# Mutating an antibody Fv against a DUF1330 protein

The target is a DUF1330 domain-containing protein from Actinomycetes.

Target sequence: MAAYVISEVEILNQTLADEYRRLAEASIHRYGGRYVVRGAQPEPVEGAWPPGRRLVIVEFPDMDRAKEWYASPEYAEALKMRQSALDRRLLFAEGLPE

Starting Fv, numbered sequentially along each chain: VH: QVQLQESGPGLVKPSETLSLTCTVSGFSIDGAYIHWVRQAPGKGLEWLGVIIGDGFPLYNTPFTSRLTISVDTSKNQFSLKLSSVTAADTAVYYCARLWDYAFDHWGQGTLVTVSS VL: EIVLTQSPDFQSVTPKEKVTITCRASQSVDNVLHWYQQKPDQSPKLLIKHANQLHSGIPSRFSGSGSGTDFTLTINSLEAEDAATYYCQQNFRYPFTFGQGTKLEIK

Folding the sequences together gives this model.
Amino acid sequence: MAAYVISEVEILNQTLADEYRRLAEASIHRYGGRYVVRGAQPEPVEGAWPPGRRLVIVEFPDMDRAKEWYASPEYAEALKMRQSALDRRLLFAEGLPE
Amino acid sequence: QVQLQESGPGLVKPSETLSLTCTVSGFSIDGAYIHWVRQAPGKGLEWLGVIIGDGFPLYNTPFTSRLTISVDTSKNQFSLKLSSVTAADTAVYYCARLWDYAFDHWGQGTLVTVSS
Amino acid sequence: EIVLTQSPDFQSVTPKEKVTITCRASQSVDNVLHWYQQKPDQSPKLLIKHANQLHSGIPSRFSGSGSGTDFTLTINSLEAEDAATYYCQQNFRYPFTFGQGTKLEIK
């Protein structure tokens, strides 16, 4: 079953966020992940969505690969700047059987 | 100065739970990866697991049913619990920081003996 | 899981000799292989990361080479303080694994 990594993001520092994204993208691809939503401003249909908050969704082949990515030395390099670069809520969700 | 220090009881009875703490200082634990590694007397090093964030652990396969790794960020402490121990779990237990792709700092290690 | 096999398990060596230790991986780990030194009753100490990158503060007599499945740690002029057990370690893929170790003793 595919796994989805879902991030709701506010950019705190654009320069650091650019660097974070470059490092995070490389680590995601190394662990078999692919972006399915990449920083889009959601269009709220019901309920409020804070202005400037963006949505990122990454698909991994399964939950084990997503967990390995998150724990990886490659992703750890991006995490060094994440707190200064952006504020986020991060969720892992298991998809349906293929 | 980066420091890691393991602590806990040196003797644990079979079938009970081994419980250790790693106290860290000299670096921010936000985004830091603290791993646990053990070494049976006269044997090699065995990776046990890691915790990232507030409770996202990853364990080595033989330990998935017995091992719990956790963190208390308010105390700069990482914890390891290994349930249902046997003599095979007698080892020196290390915590180690992963930084720049490798384990650059290790605690001094603590020997845990599983014996009646 | 990726098995790392070191050779030799043990070697008795004379100071100033060149010492070579090998590490073979059961499948490619690219260059994501690291070397540690452990002296008796001490914690492991990082020597080399990514096959050939000498860690800060480590003497230049230590060097590493290799990629894929075959890796080598070299001590170009052994000193008495180098008597220790040496481990290779991969973190290319979980679970992380160590070689079984190579013990060097001084004659």

All structures and binding effects here are computed predictions, not laboratory measurements.

## Step 1: VL N52S

Is N to S at VL position 52 positive, negative or null for affinity? Positive, the prediction says. Neither side chain makes a lasting contact with the target from this spot in CDR-L2, so the contacts don't explain the gain. S52 joins the parent sequence, the best design so far.

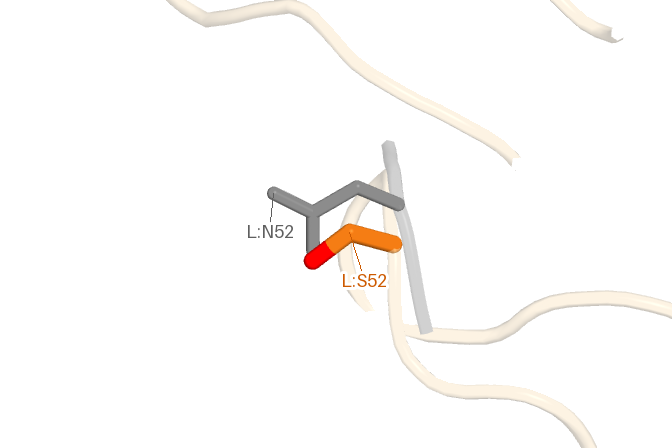
VL N52S, with the old side chain gray and the new one orange; target residues, blue in other close-ups, are too distant to appear. Only one of the repeated predictions is pictured each time, with dashes for its possible hydrogen bonds; the text counts only contacts that most of the models share.

## Step 2: VH G31D

Would you agree that G to D at VH position 31 makes a better binder? The prediction disagrees: binding is far worse. The CDR-H1 glycine has no stable target contact, yet the variant cannot be placed reliably on the target. The loop may need glycine's small size or flexibility, and G31 stays.

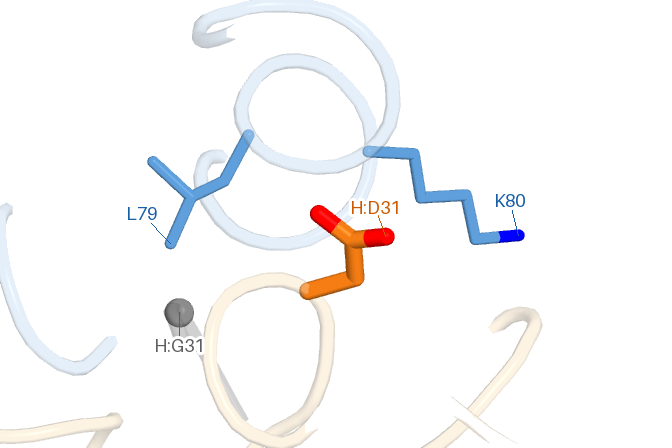
VH G31D beside target L79 and K80.

## Step 3: VH W99Y

Does W to Y at VH position 99 strengthen or weaken binding? It is predicted to weaken it greatly. In CDR-H3, W99 rests against target K80, while tyrosine leaves the binding mode uncertain. Its smaller ring may cover the lysine's long hydrocarbon stem less well. W99 is kept.

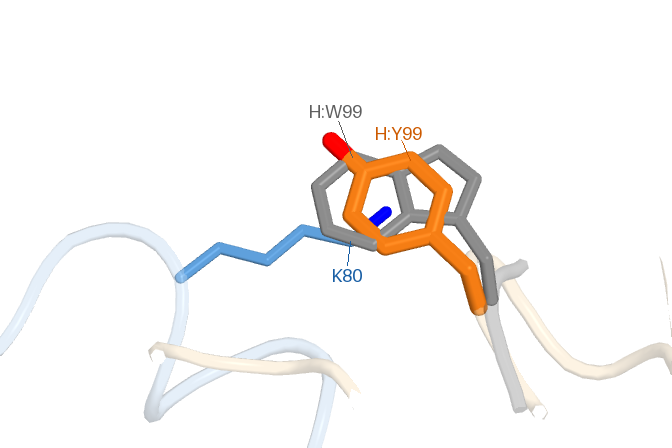
VH W99Y with target K80.

## Step 4: VL Y94W

How does Y to W at VL position 94 compare with the parent sequence? It is expected to outperform it. The CDR-L3 tyrosine lies against target E68 and A71 and hydrogen-bonds to the A71 backbone. Tryptophan instead covers target K67 and E68, with a backbone hydrogen bond to E68.

Elsewhere, target R30 gains a salt bridge from VL D30 and a hydrogen bond from VL N31. VH L58 picks up target K67, while VH F56 loses target K67, Y70 and F92. The gains apparently outweigh the losses, and W94 carries forward.

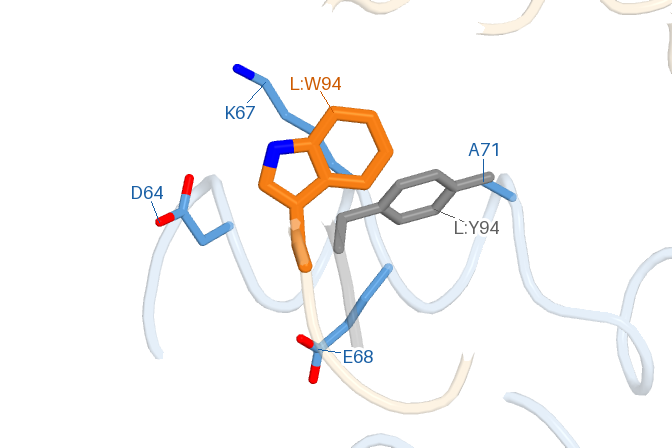
VL Y94W near target K67, E68 and A71, with the old binder overlaid on the new pose.

## Step 5: VH G31R, VH Y101M and VL D30S

How would you rate G to R at VH position 31, Y to M at VH position 101 and D to S at VL position 30 together? Strongly negative for predicted affinity. In the parent sequence, VH G31 grazes target L79, VH Y101 lies against target P73 and E77, and VL D30 pairs with target R30. The variant gives no dependable complex and is dropped, with no single mutation identifiable as the cause.

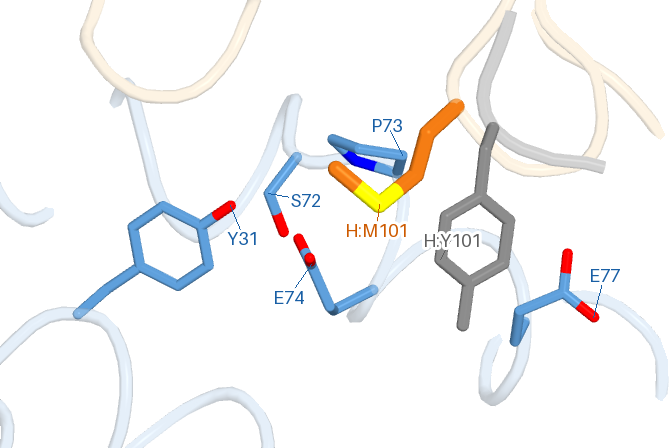
VH Y101M overlaid on the earlier pose, near target P73, E74 and E77.

## Step 6: VH G31D

With VL W94 in place, does G to D at VH position 31 make a better binder? No, modelled binding is far worse. Aspartate only brushes target L79, as glycine does, while VH L98 gains contact with target P73 and VH Y101 with target E74. These contacts don't account for the loss. Glycine stays.

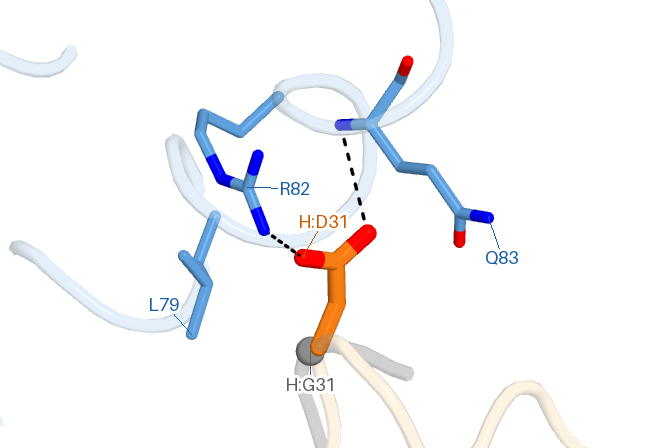
VH G31D beside target L79, R82 and Q83.

## Step 7: VH D54N, VL V32K and VL W94F

Is binding strengthened or weakened by D to N at VH position 54, V to K at VL position 32 and W to F at VL position 94? It is predicted to strengthen. In CDR-H2, N54 touches and hydrogen-bonds to target Y70, where aspartate had no lasting contact. VL K32 trades valine's packing against target P73 for a glancing touch on E74. VL F94 sits against target E68, A71 and S72, giving up tryptophan's K67 contact and backbone hydrogen bond.

The binder also shifts. VH I52 gains target A71, and VH F56 regains target K67 and Y70. VH D30 stops packing against target Q83, VH L58 leaves target K67, and the VL D30 salt bridge breaks. A neutral amide may suit Y70 better than a charge, but no mutation earns the credit alone. All three enter the parent sequence.

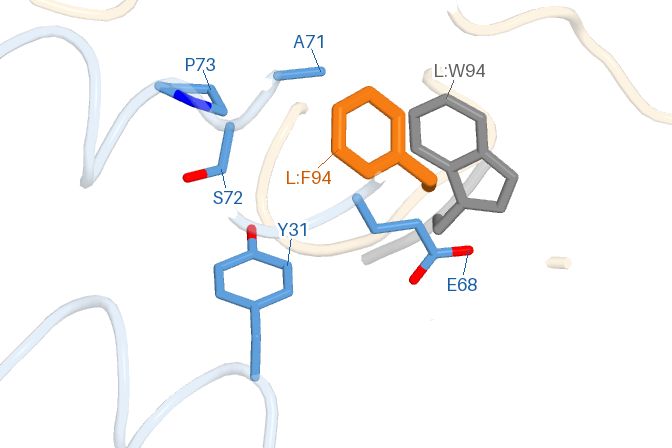
VL W94F near target E68, A71 and S72, with the old binder overlaid on the new pose.

## Step 8: VH L58N

How does L to N at VH position 58 affect the binder? It is expected to fall far short of the parent sequence. The CDR-H2 leucine nestles against target E68 and A71, and with asparagine no convincing complex emerges. A polar amide probably suits alanine's methyl group and glutamate's carbon stem poorly. L58 remains.

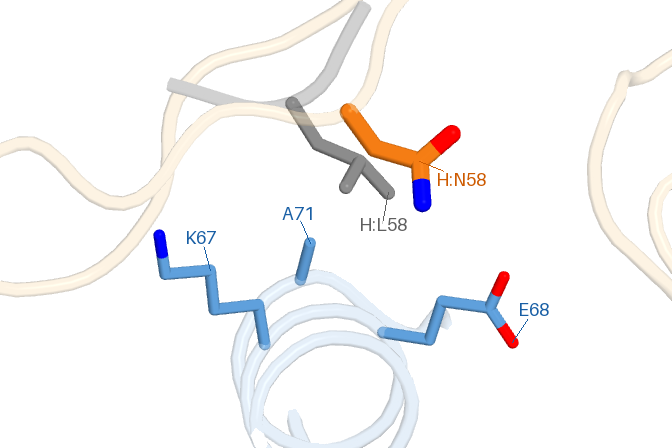
VH L58N overlaid on the earlier pose, near target K67, E68 and A71.

## Step 9: VH F56E

Is F to E at VH position 56 positive, negative or null? Negative for computed affinity. The CDR-H2 phenylalanine contacts target K67, Y70 and F92. Glutamate holds none of them, even the oppositely charged lysine, and the hydrogen bond from VH N54 to target Y70 disappears. This patch seems to prefer a nonpolar ring, and F56 stays.

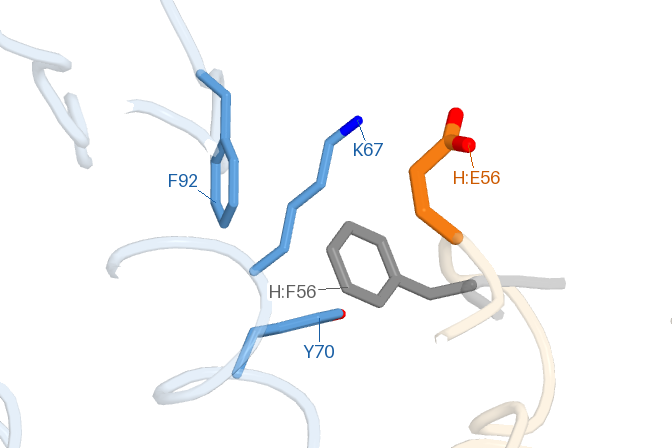
VH F56E with target K67, Y70 and F92.

## Step 10: VH G31D, VL Q53E and VL F94W

Would you agree that G to D at VH position 31, Q to E at VL position 53 and F to W at VL position 94 improve the binder? The prediction disagrees: binding is worse. VH D31 skims target K80 and Q83 as well as L79, and VL position 53 remains out of contact. VL W94 keeps target E68 and A71, adding a backbone hydrogen bond to E68 but losing S72.

VH L58 trades target E68 for K67, while VL R93 forms a salt bridge with target E68 but nears the like-charged R65. That repulsion or the lost glycine could contribute. None of the mutations is kept.

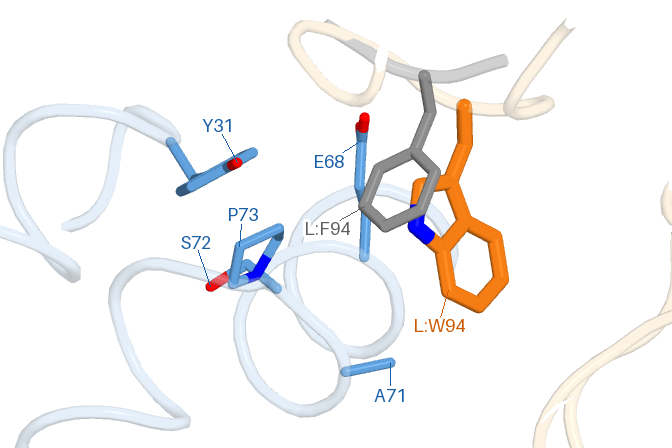
VL F94W with target E68, A71 and S72.

## Step 11: VH L58H

Does L to H at VH position 58 strengthen or weaken binding? It is predicted to weaken it sharply. Leucine's fit against target E68 and A71 gives way to an unresolved binding mode. Like asparagine, histidine is more polar and differently shaped, and either difference could matter. Leucine stays.

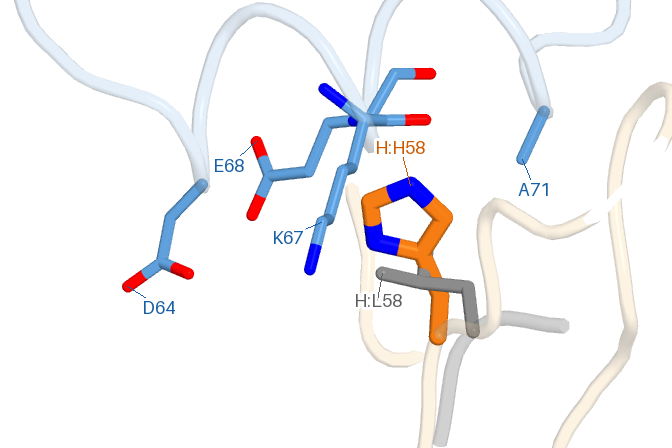
VH L58H overlaid on the earlier pose, near target K67, E68 and A71.

## Step 12: VH L58V, D100P and Y101Q

How does the binder fare with L to V at position 58, D to P at position 100 and Y to Q at position 101, all in VH? It is expected to underperform the parent sequence badly. The mutations shorten the side chain facing target E68 and A71, remove the salt bridge partner of target K80, and take a ring away from target P73, E74 and E77. No reliable complex remains to show which matters most, and all are discarded.

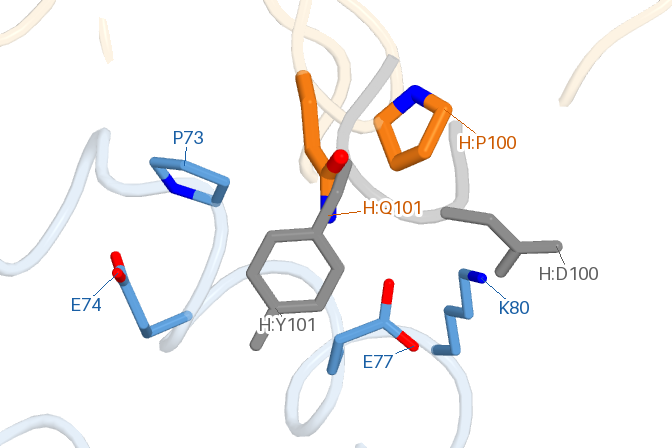
VH Y101Q and D100P with target P73, E74, E77 and K80.

## Step 13: VL F92I

How would you rate F to I at VL position 92? Null, with predicted affinity about the same. This CDR-L3 residue keeps its backbone hydrogen bond to target R30 but loses the ring's packing there, suggesting that the ring adds little. The parent sequence keeps phenylalanine.

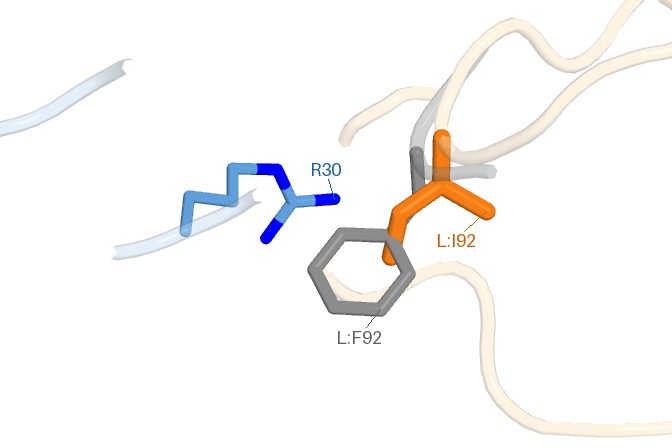
VL F92I with target R30.

## Step 14: VH Y101H

Does Y to H at VH position 101 make a better binder? No, it is modelled to bind far worse. Tyrosine spans target P73, E74 and E77, whereas histidine scarcely reaches P73 and the binder shifts. Aromatic rings often stack well on proline, and the smaller, more polar imidazole may offer too little surface. Y101 stays.

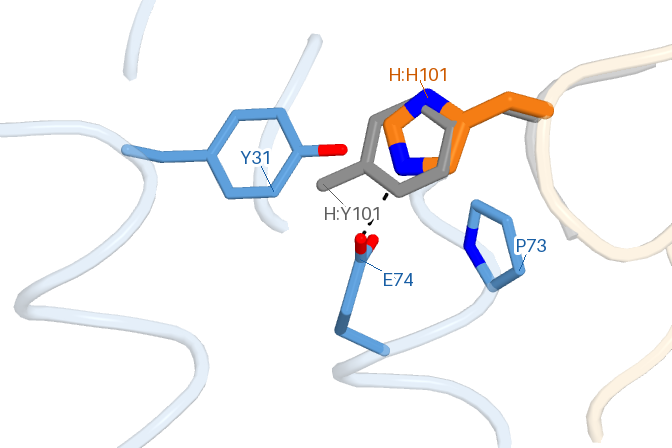
VH Y101H near target Y31, P73 and E74, with the old binder overlaid on the new pose.

## Step 15: VH G31I, Y33D and I52F

In VH, do G to I at position 31, Y to D at position 33 and I to F at position 52 strengthen or weaken binding? They are predicted to weaken it severely. VH Y33 hydrogen-bonds to the target's Y70 backbone and covers A71, A76 and L79. VH I52 meets target Y70 and A71, and VH G31 grazes target L79. The variant has no trustworthy placement and is dropped. A charge on that nonpolar patch is a plausible cause, though it is not tested alone.

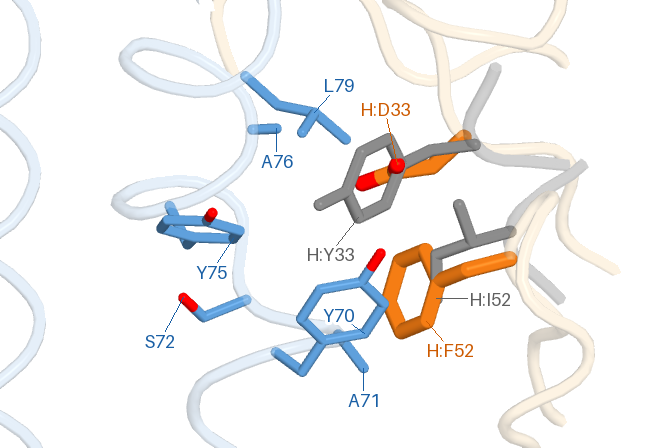
VH Y33D and I52F overlaid on the earlier pose, near target Y70, A71, A76 and L79.

## Step 16: VH D30S, VH L98K and VL K32R

How do D to S at VH position 30, L to K at VH position 98 and K to R at VL position 32 compare with the parent sequence? They are expected to do far worse. Beforehand, VH D30 hydrogen-bonds to target Q83, VH L98 leans on target P73, and VL K32 brushes target E74. Afterwards, the binding mode is unclear. Lysine may be a poor neighbour for the nonpolar proline, but any of the three could be responsible, and none is kept.

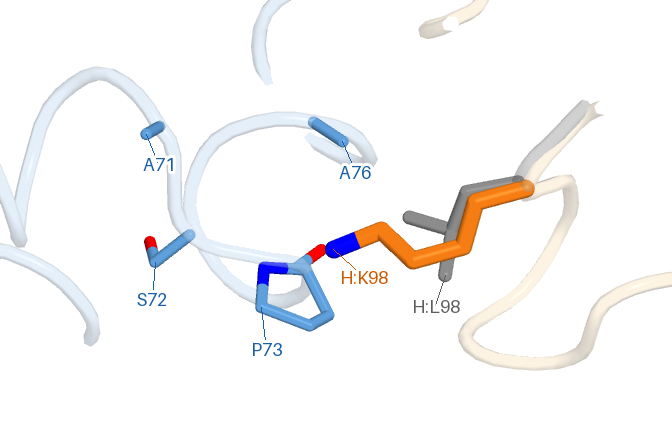
VH L98K overlaid on the earlier pose, near target A71, P73 and A76.

## The resulting design

The best design comes from step 7 and carries VH D54N with VL V32K, N52S and Y94F. It is predicted to bind far better than the starting Fv, with a confidently modelled interface.

Final sequence: VH: QVQLQESGPGLVKPSETLSLTCTVSGFSIDGAYIHWVRQAPGKGLEWLGVIIGNGFPLYNTPFTSRLTISVDTSKNQFSLKLSSVTAADTAVYYCARLWDYAFDHWGQGTLVTVSS VL: EIVLTQSPDFQSVTPKEKVTITCRASQSVDNKLHWYQQKPDQSPKLLIKHASQLHSGIPSRFSGSGSGTDFTLTINSLEAEDAATYYCQQNFRFPFTFGQGTKLEIK

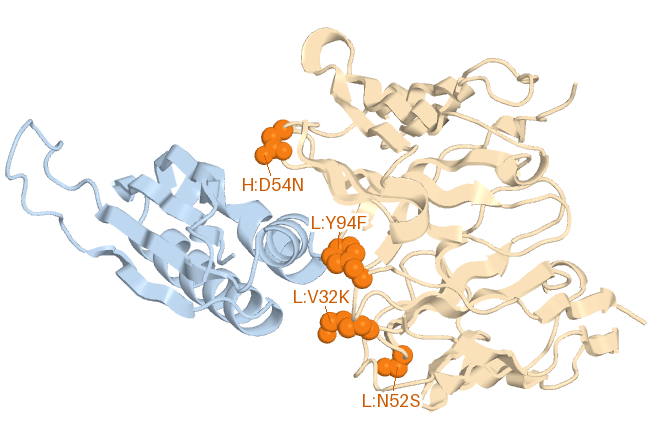
The final complex, with the target pale blue, the binder pale orange and side chains that differ from the start as orange spheres.

## What this target wants

The predictions favor aromatic and nonpolar side chains along the target's largely helical stretch from K67 to K80. Single mutations give the clearest support in VH, for phenylalanine at 56 against target K67, Y70 and F92, leucine at 58 against E68 and A71, tryptophan at 99 against K80, and tyrosine at 101 against P73, E74 and E77. VH Y33, I52 and L98 extend this surface, although they are only changed in combinations. VL position 94 accepts different aromatic rings, with phenylalanine in the favored design.

Polar contacts complete the modelled interface: VH N54 with target Y70, VH D100 with target K80, and VH D30 with target Q83. At VL position 92, phenylalanine and isoleucine both preserve the backbone hydrogen bond to target R30.

The predictions argue against shrinking the CDR-H3 rings or putting polar or charged residues at the nonpolar packing positions. They also favor leaving VH G31 alone: it hardly meets the target, yet every variant that replaces it fares worse.